# Shaping a minibinder against a FlgN family protein

The binder in this tutorial covers a largely helical surface on a FlgN family protein from Halorhodospira. Two stretches of the target form the site: a pair of helical segments joined by a short loop, and a long helix from later in the chain. Both display leucines among charged side chains.

Target sequence: MTPAEHDRSGHPPRQPLDTELAQRLAVRVERCQVRAGELAETLELEARRLIDRELDGFDEILRHKAAQVEALEEAEQQLRRVLTEAGYPAGTAGVRAMLRTAPESLRTAWGELEQLLRTIQARNEANGRLIHRNLDHTRRLLDLATGAHQRTDELTYGTHGGYTTSDRSRRITQA

Starting binder, 71 residues: MSKAVIEGFEEFKVKNTKLGLLVKAKYNGENLFLYLIDNKDKDSEEYKEFKKKQEEVVELLLKIFEEKEKS

Folding the sequences together gives this model.
Amino acid sequence: MTPAEHDRSGHPPRQPLDTELAQRLAVRVERCQVRAGELAETLELEARRLIDRELDGFDEILRHKAAQVEALEEAEQQLRRVLTEAGYPAGTAGVRAMLRTAPESLRTAWGELEQLLRTIQARNEANGRLIHRNLDHTRRLLDLATGAHQRTDELTYGTHGGYTTSDRSRRITQA
Amino acid sequence: MSKAVIEGFEEFKVKNTKLGLLVKAKYNGENLFLYLIDNKDKDSEEYKEFKKKQEEVVELLLKIFEEKEKS
Repeated sequence: MTPAEHDRSGHPPRQPLDTELAQRLAVRVERCQVRAGELAETLELEARRLIDRELDGFDEILRHKAAQVEALEEAEQQLRRVLTEAGYPAGTAGVRAMLRTAPESLRTAWGELEQLLRTIQARNEANGRLIHRNLDHTRRLLDLATGAHQRTDELTYGTHGGYTTSDRSRRITQA
Repeated sequence: MSKAVIEGFEEFKVKNTKLGLLVKAKYNGENLFLYLIDNKDKDSEEYKEFKKKQEEVVELLLKIFEEKEKS
């Protein structure tokens, strides 16, 4: 749309998204989908371990999760770079402007990516709740198993300044 | 803490990870599993409270297994 032309005939027709740009965006969207799918799968494995209270292999799951978050962030950054280099504004406004003229296939792929990202966020939040439940369960069990012992003990354990090696060393030297 | 309570605890395992500390124990056949998030996460009051609760639980477990080694 140019300012000189719209006064006489209404809105000019929208230009289709450039074919080469649409193809580059489709490639980047697909890469994001792959990375997001990997992370979504790892989040499900994480949930299963939290439910089963299984430590073996959990550190490997966390290592994969961290790497997959970084890979997804990199893929998302590359997708955003294609948009900004093509002249679209940053953020939601740029995406919306691009999608108005995008081929239907790109619009569909973009919607699928957005849904997958929402699933990842929901899964991650649910896993956070499982972590909290495991902590609460453990605390209640410990209180039941040791509650009378704590009430009668004049000695308090120190502040939580450390489950680290140095805190344990300080406790030993004081004894 | 009674000897019966201390004797009920077993299989204490701690693993340091890049994202935090993993702690496992067992009490009378029931698994206890904790994931302690590292300090580099959120500044929110919710995360600070969660972290404090985690640290308190780990201190209790450490005390129990220290007493177990003495007996």

All structures and binding outcomes here come from a computer model's assessment of the complex, not from measurement.

The binder's three strands meet the target's loop and neighboring helices, from Leu50 to Ala66. Its third strand and two helices cover the target's long helix, from Ile131 to Thr146. Each design is made from, and compared with, the best so far, called the reference.

## The third strand and its surroundings

The first design puts glycine in place of Leu32 in the third strand and serine in place of Val58 in the second helix. It is predicted to weaken binding greatly. In the reference, Leu32 rests against target Leu141, while Val58 has no lasting contact. The model cannot place the variant reliably. Glycine removes a nonpolar side chain and may loosen the strand, although serine could share responsibility.

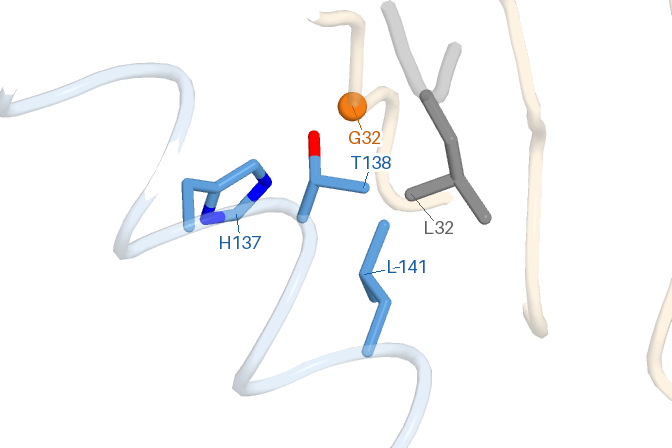
Glycine in place of binder Leu32 near target His137, Thr138 and Leu141, with the old side chain gray, the new residue orange and the target's residues blue. Only one of the repeated predictions is pictured each time, with dashes for its possible hydrogen bonds; the text counts only contacts that most of the models share.

With lysine in place of Thr17 in the first strand and tryptophan in place of Asn31 in the third, the predicted effect is strongly negative. Thr17 normally touches target Asp59, and Asn31 makes a backbone hydrogen bond to target Arg53. Lysine might seem a natural partner for aspartate, but no dependable complex emerges to show what either new residue does.

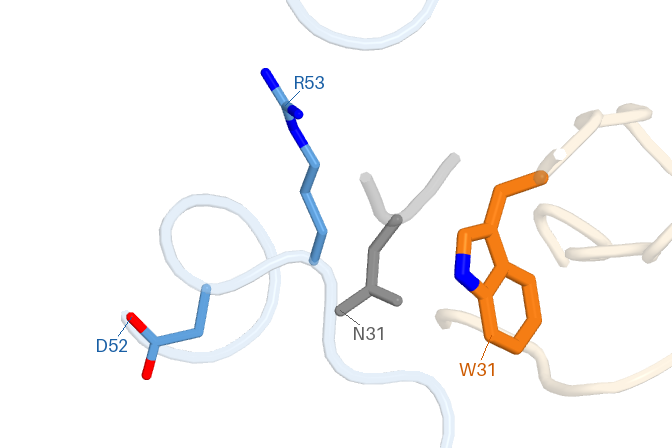
Tryptophan in place of binder Asn31, overlaid on the reference pose beside target Asp52 and Arg53.

Tyrosine in place of Phe33 in the third strand, together with proline in place of Lys53 in the second helix, is expected to reduce affinity. Phe33 nestles among target Leu50, Arg53, Leu55 and Phe58, and the more polar tyrosine loses Phe58. Proline gives up lysine's contact with target Leu135 and its salt bridge to target Asp136, touching target Leu155 as the binder shifts. Proline also tends to disrupt helices, so either change could be costly.

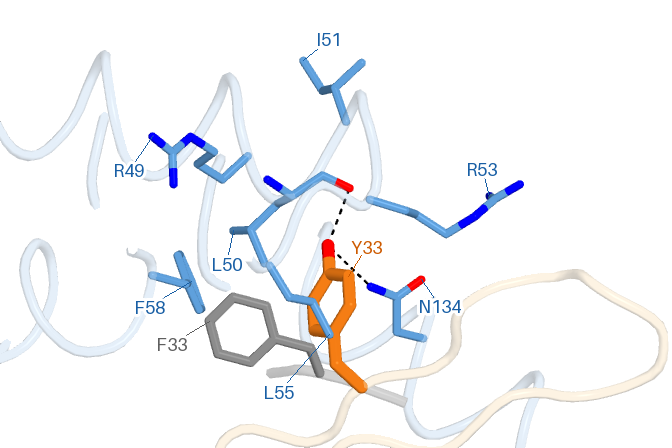
Tyrosine in place of binder Phe33, among target Leu50, Arg53, Leu55 and Phe58.

## The binder's second helix

Aspartate in place of Ser44 in a loop and glutamate in place of Leu60 in the second helix are predicted to strengthen binding. Position 60 trades nonpolar contact with target Leu142 for a salt bridge to target Arg139, which no longer pairs with binder Glu56. The binder shifts, and its Lys24 gains a hydrogen bond to the backbone of target Arg53. Position 44 has no steady partner before or after, making glutamate the likelier contributor, though it is not tested alone. Both changes enter the reference.

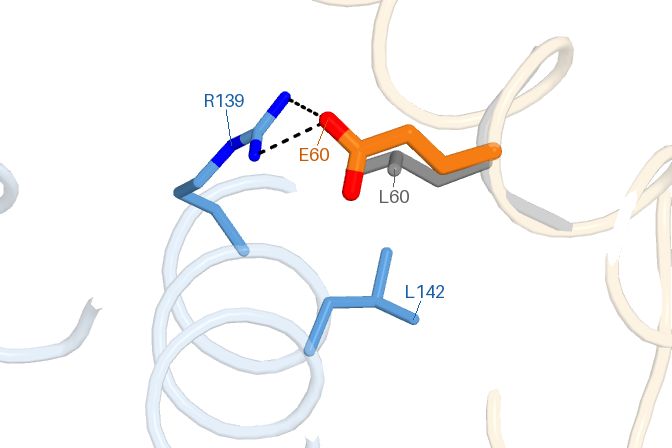
Glutamate in place of binder Leu60 near target Arg139 and Leu142, with the old binder overlaid on the new pose.

In the same helix, tyrosine in place of Phe50 and alanine in place of Val57 bring a large predicted loss. Phe50 lies against target His132 and Leu135, while Val57 fits among target Leu135, Thr138, Arg139 and Leu142. The variant's placement is uncertain, but alanine would fill less of that space, and tyrosine adds a hydroxyl that needs accommodating.

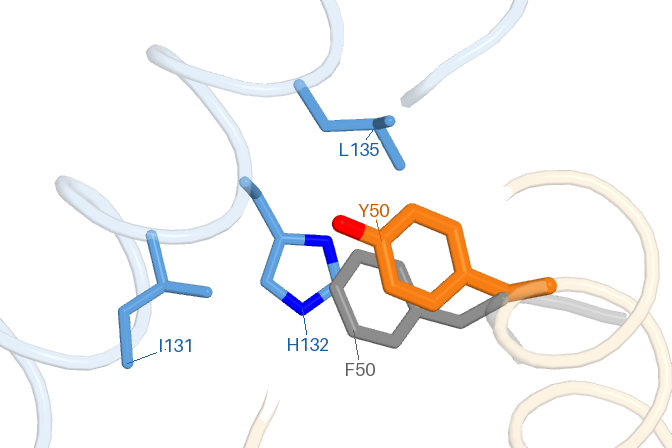
Tyrosine in place of binder Phe50, overlaid on the reference pose beside target Ile131, His132 and Leu135.

Tyrosine in place of Phe50 returns, now with asparagine in place of Ser2 near the chain's start, and predicted binding is essentially unchanged. Tyrosine keeps the contacts with target His132 and Leu135, and position 2 stays unengaged, although binder Gln54 loses touch with that leucine. Since tyrosine is tolerated here, alanine at position 57 probably explains the previous loss. Neither change is kept.

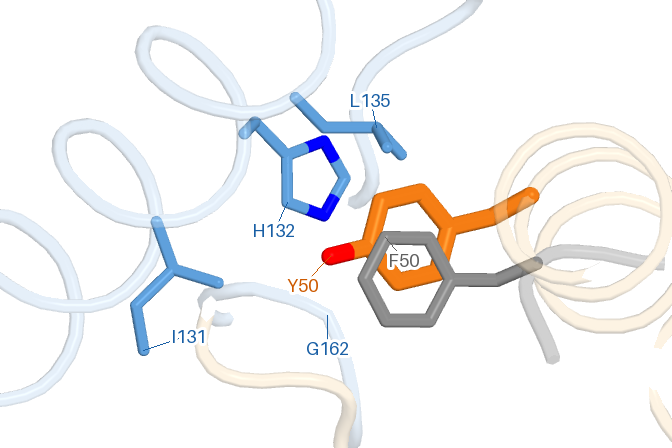
Tyrosine in place of binder Phe50, with target Ile131, His132, Leu135 and Gly162.

Tyrosine in place of Val58, alone, is expected to enhance affinity. Neither side chain holds a steady contact with the target, so direct contacts do not explain the result. Elsewhere, binder Phe9 gains a contact with target Ala145, which suggests that the larger ring may adjust the binder's own packing. Tyr58 joins the reference.

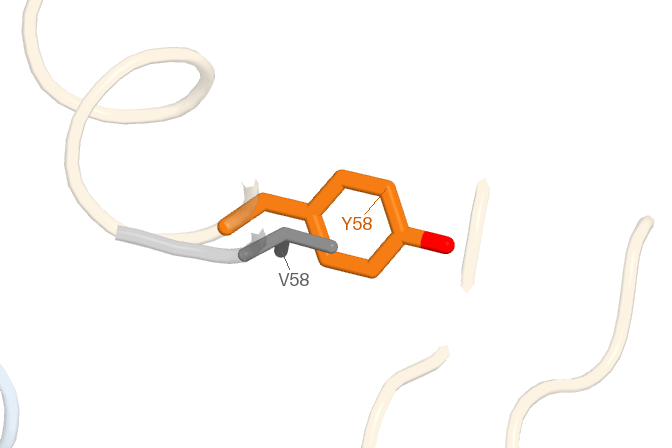
Tyrosine in place of binder Val58, with no target residue near enough to draw.

## The strands and the edges of the site

The next design has phenylalanine in place of Leu34 and leucine in place of Ile37, both in the third strand. It is predicted to impair binding severely. Position 34 still touches target Leu135 and Thr138, but position 37 lets go of target Ile131. Binder Glu30 also loses its packing against target His137 and Leu141, and binder Tyr35 loses target Leu62. One interpretation is that the bulky ring disturbs the seating of the whole strand.

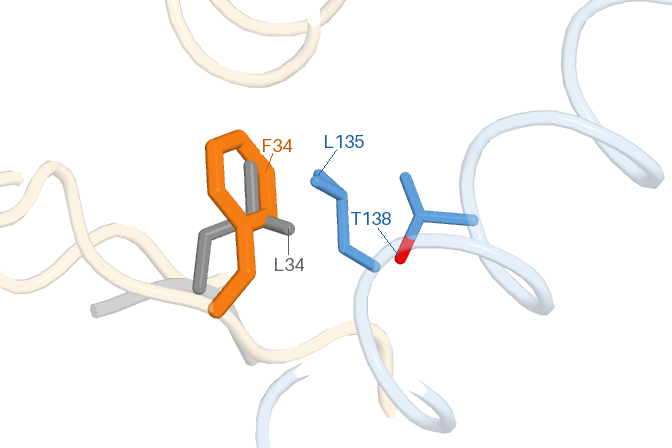
Phenylalanine in place of binder Leu34 near target Leu135 and Thr138, with the old binder overlaid on the new pose.

Glutamine in place of Lys24, in the second strand, has a neutral predicted effect. Both side chains lean on target Leu55. Lysine's salt bridge to target Glu54 gives way to a hydrogen bond with the backbone of target Arg53, while binder Asn31 stops packing against that arginine. One polar interaction apparently substitutes for another, so a positive charge seems optional here. The reference keeps lysine.

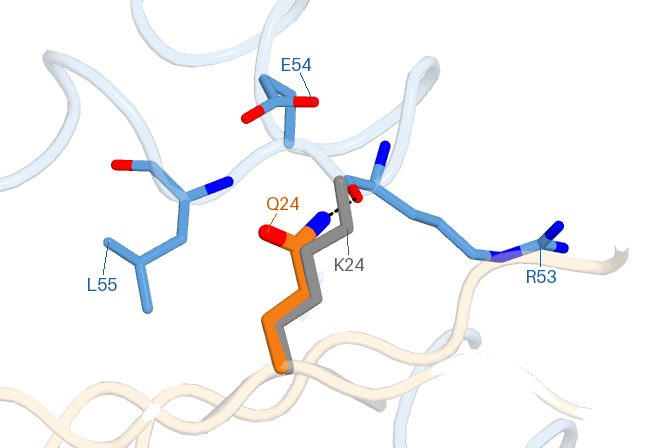
Glutamine in place of binder Lys24, beside target Arg53, Glu54 and Leu55.

Glutamate in place of Tyr27 in the second strand, combined with arginine in place of Glu60, is expected to reduce affinity sharply. In the reference, Tyr27 touches target Ala145 and Glu60 pairs with target Arg139. The model finds no convincing arrangement for the variant. Both changes are chemically suspect: one brings charge to a nonpolar contact, and the other sets arginine opposite arginine.

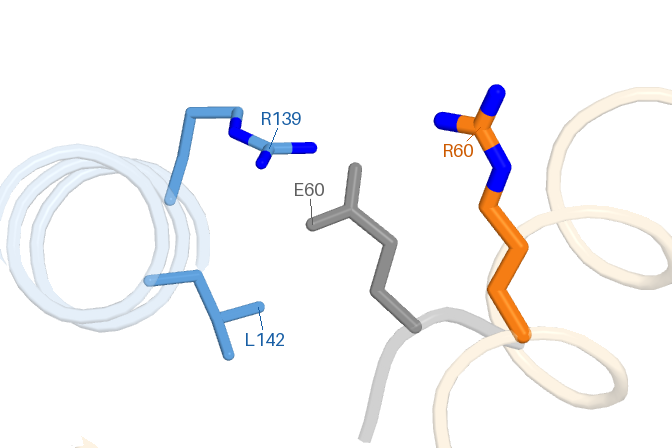
Arginine in place of binder Glu60, overlaid on the reference pose near target Arg139 and Leu142.

For lysine in place of Met1 and methionine in place of Phe33, the predicted effect is negative. Met1, at the binder's tip, only grazes target Thr146 and His149, and lysine finds no lasting partner. Met33 reaches the same target residues as the ring, Leu50, Arg53, Leu55 and Phe58, while binder Tyr27 loses target Ala145. A flexible chain may fill this patch less well than a flat ring, though the paired changes leave that unproven.

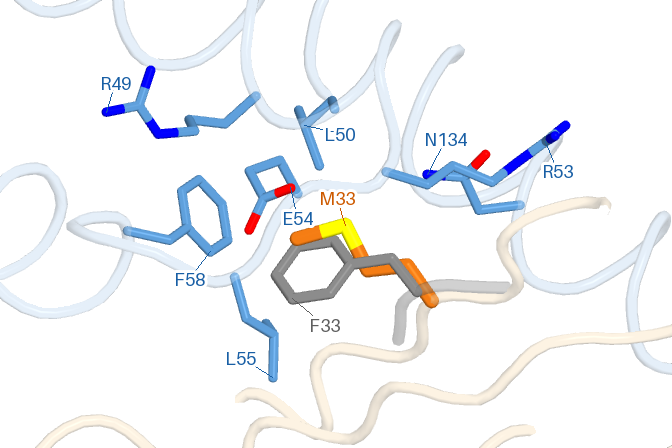
Methionine in place of binder Phe33 among target Leu50, Arg53, Leu55 and Phe58, with the old binder overlaid on the new pose.

## Around target Leu62 and Ile131

Histidine in place of Tyr35 in the third strand and valine in place of Phe50 leave expected affinity about level. His35 retains target Phe58 and Leu62 but loses Ile131, and Val50 retains target His132 but loses Leu135. The salt bridge from binder Lys24 to target Glu54 also disappears. These contacts seem dispensable, a reminder that touching the target does not always mean contributing much. The reference stands.

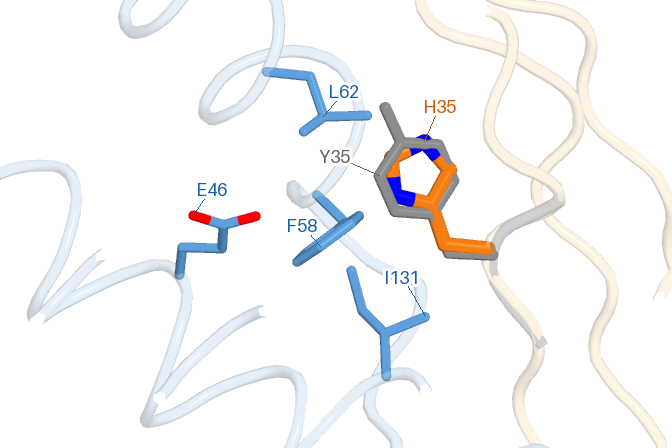
Histidine in place of binder Tyr35, with target Glu46, Phe58, Leu62 and Ile131.

Phenylalanine in place of Leu19, in the loop after the first strand, and proline in place of Ile37 yield a predicted gain. Leu19 touches only target Leu62, whereas the ring spreads across Leu62, Arg63 and Ala66. Proline gives up target Ile131. Elsewhere, binder Phe33 adds target Glu54, and binder Glu30 parts from target His137. The broader loop contact is a plausible cause, though neither change is isolated, and both are carried forward. Losing the contact at position 37 appears affordable, which casts more suspicion on Phe34 in the earlier pair.

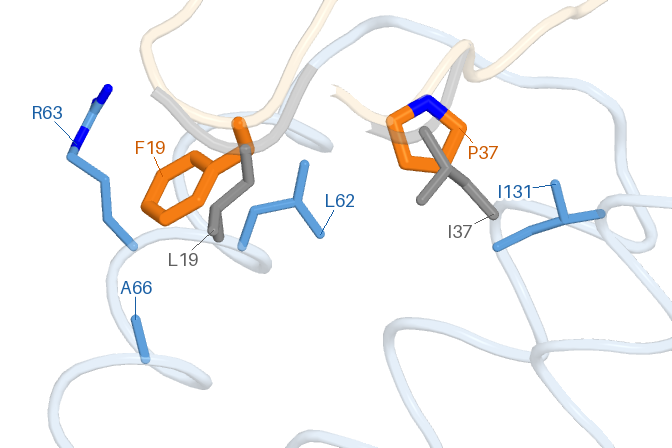
Phenylalanine in place of binder Leu19 and proline in place of binder Ile37, with target Leu62, Arg63, Ala66 and Ile131.

With leucine in place of Met1 and glutamate in place of Lys18, both in loops, predicted binding holds steady. Position 1 loses its contact with target Thr146. Glu18 forms a salt bridge with target Arg63, where lysine had no steady partner. The effects may cancel, or both may be small, as is common for contacts exposed to water. Neither change is adopted.

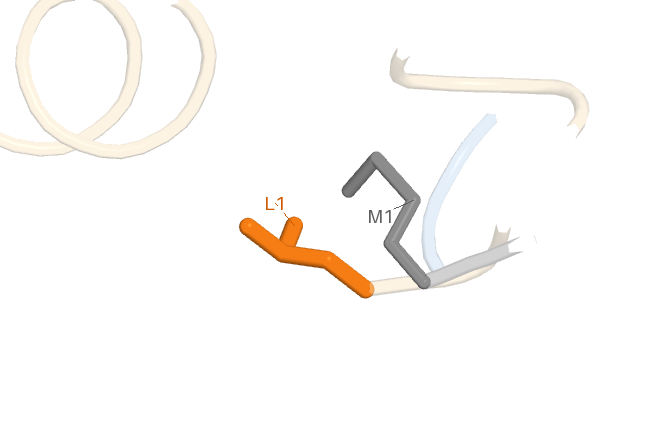
Leucine in place of binder Met1, with the old binder overlaid on the new pose and no target residue near enough to draw.

## The target's long helix and short loop

Phenylalanine in place of Leu34, this time with lysine in place of Leu61 in the second helix, is predicted to weaken binding drastically. Leu34 normally sits against target Leu135 and Thr138, and Leu61 against target Leu142. The variant has no trustworthy placement from which to read new contacts. Crowding by Phe34 would fit both designs that contain it, but a charge at Leu61's nonpolar contact could also be damaging.

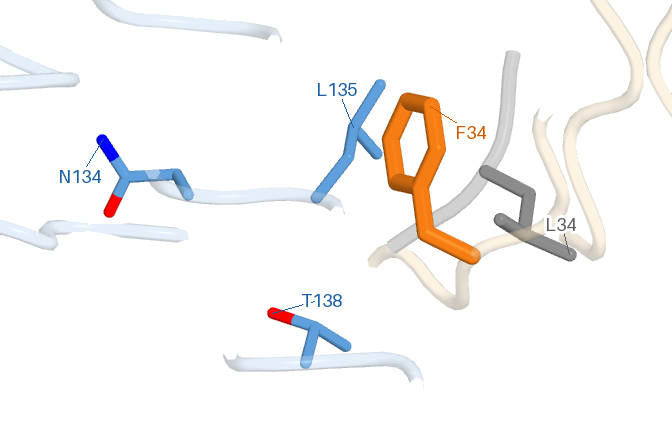
Phenylalanine in place of binder Leu34, beside target Asn134, Leu135 and Thr138.

Isoleucine in place of Phe19 and glutamate in place of Val57 produce a steep predicted loss. They remove the ring covering target Leu62, Arg63 and Ala66, and the valine tucked against target Leu135, Thr138 and Arg139. The modelled complex is again unreliable. Despite the nearby arginine, glutamate may suit this close-packed position poorly, consistent with the earlier alanine result, although the loop change may contribute.

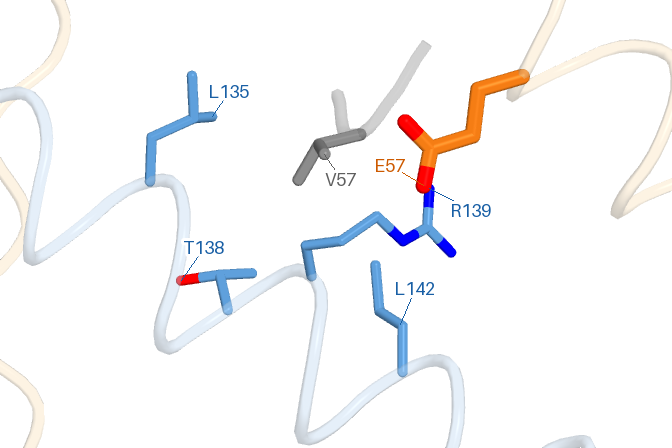
Glutamate in place of binder Val57, overlaid on the reference pose among target Leu135, Thr138, Arg139 and Leu142.

Asparagine in place of Lys24, paired with tyrosine in place of Phe33, is predicted to impair binding greatly. The shorter asparagine keeps target Leu55 but loses the hydrogen bond that lysine makes to the backbone of target Arg53 in this reference. Tyrosine loses target Glu54 and Phe58 and touches target Asn134. Both designs with Tyr33 lose its contact with target Phe58, suggesting that the hydroxyl displaces the ring.

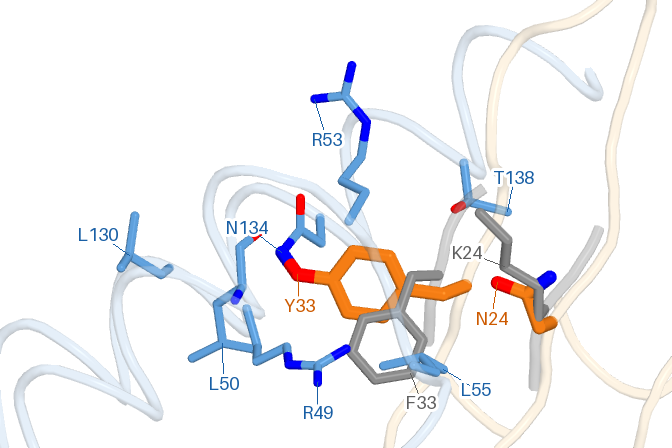
Tyrosine in place of binder Phe33 and asparagine in place of binder Lys24, with target Leu50, Arg53, Leu55 and Asn134.

## The whole interface

The best design overall is the one that introduces Phe19 and Pro37 while carrying Asp44, Tyr58 and Glu60. It is predicted to bind far more strongly than the starting binder, and its interface is modelled with confidence.

Final binder: MSKAVIEGFEEFKVKNTKFGLLVKAKYNGENLFLYLPDNKDKDDEEYKEFKKKQEEVYEELLKIFEEKEKS

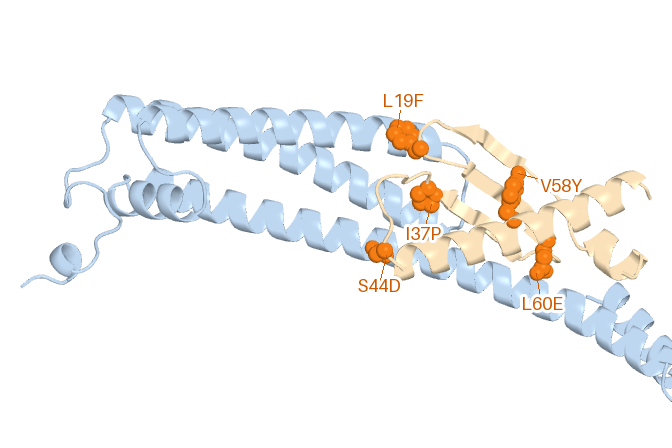
The final complex, with the target pale blue, the binder pale orange and the side chains that differ from the start as orange spheres.

The predictions favor a closely fitted nonpolar center. On the binder, that means phenylalanine at position 33 against target Leu50, Leu55 and Phe58, with leucine at 34 and valine at 57 against target Leu135 and Thr138. Binder Tyr27, Leu32 and Leu61 continue the packing along the long helix. Toward the edges, the predictions favor an aromatic ring at binder position 19 over target Leu62, Arg63 and Ala66, glutamate at 60 facing target Arg139, and a long polar side chain at 24 reaching the target's loop. Tyrosine is preferred at binder position 58 despite having no steady target contact, while positions 35 and 50 allow some variety.

Because most changes come in pairs, the cautions are inferences. The predictions argue against a hydroxyl or flexible chain at binder position 33, extra bulk at 34, a smaller or charged residue at 57, glycine at 32, proline at 53, charges at the nonpolar contacts of 27 and 61, and a positive charge at 60, opposite target Arg139.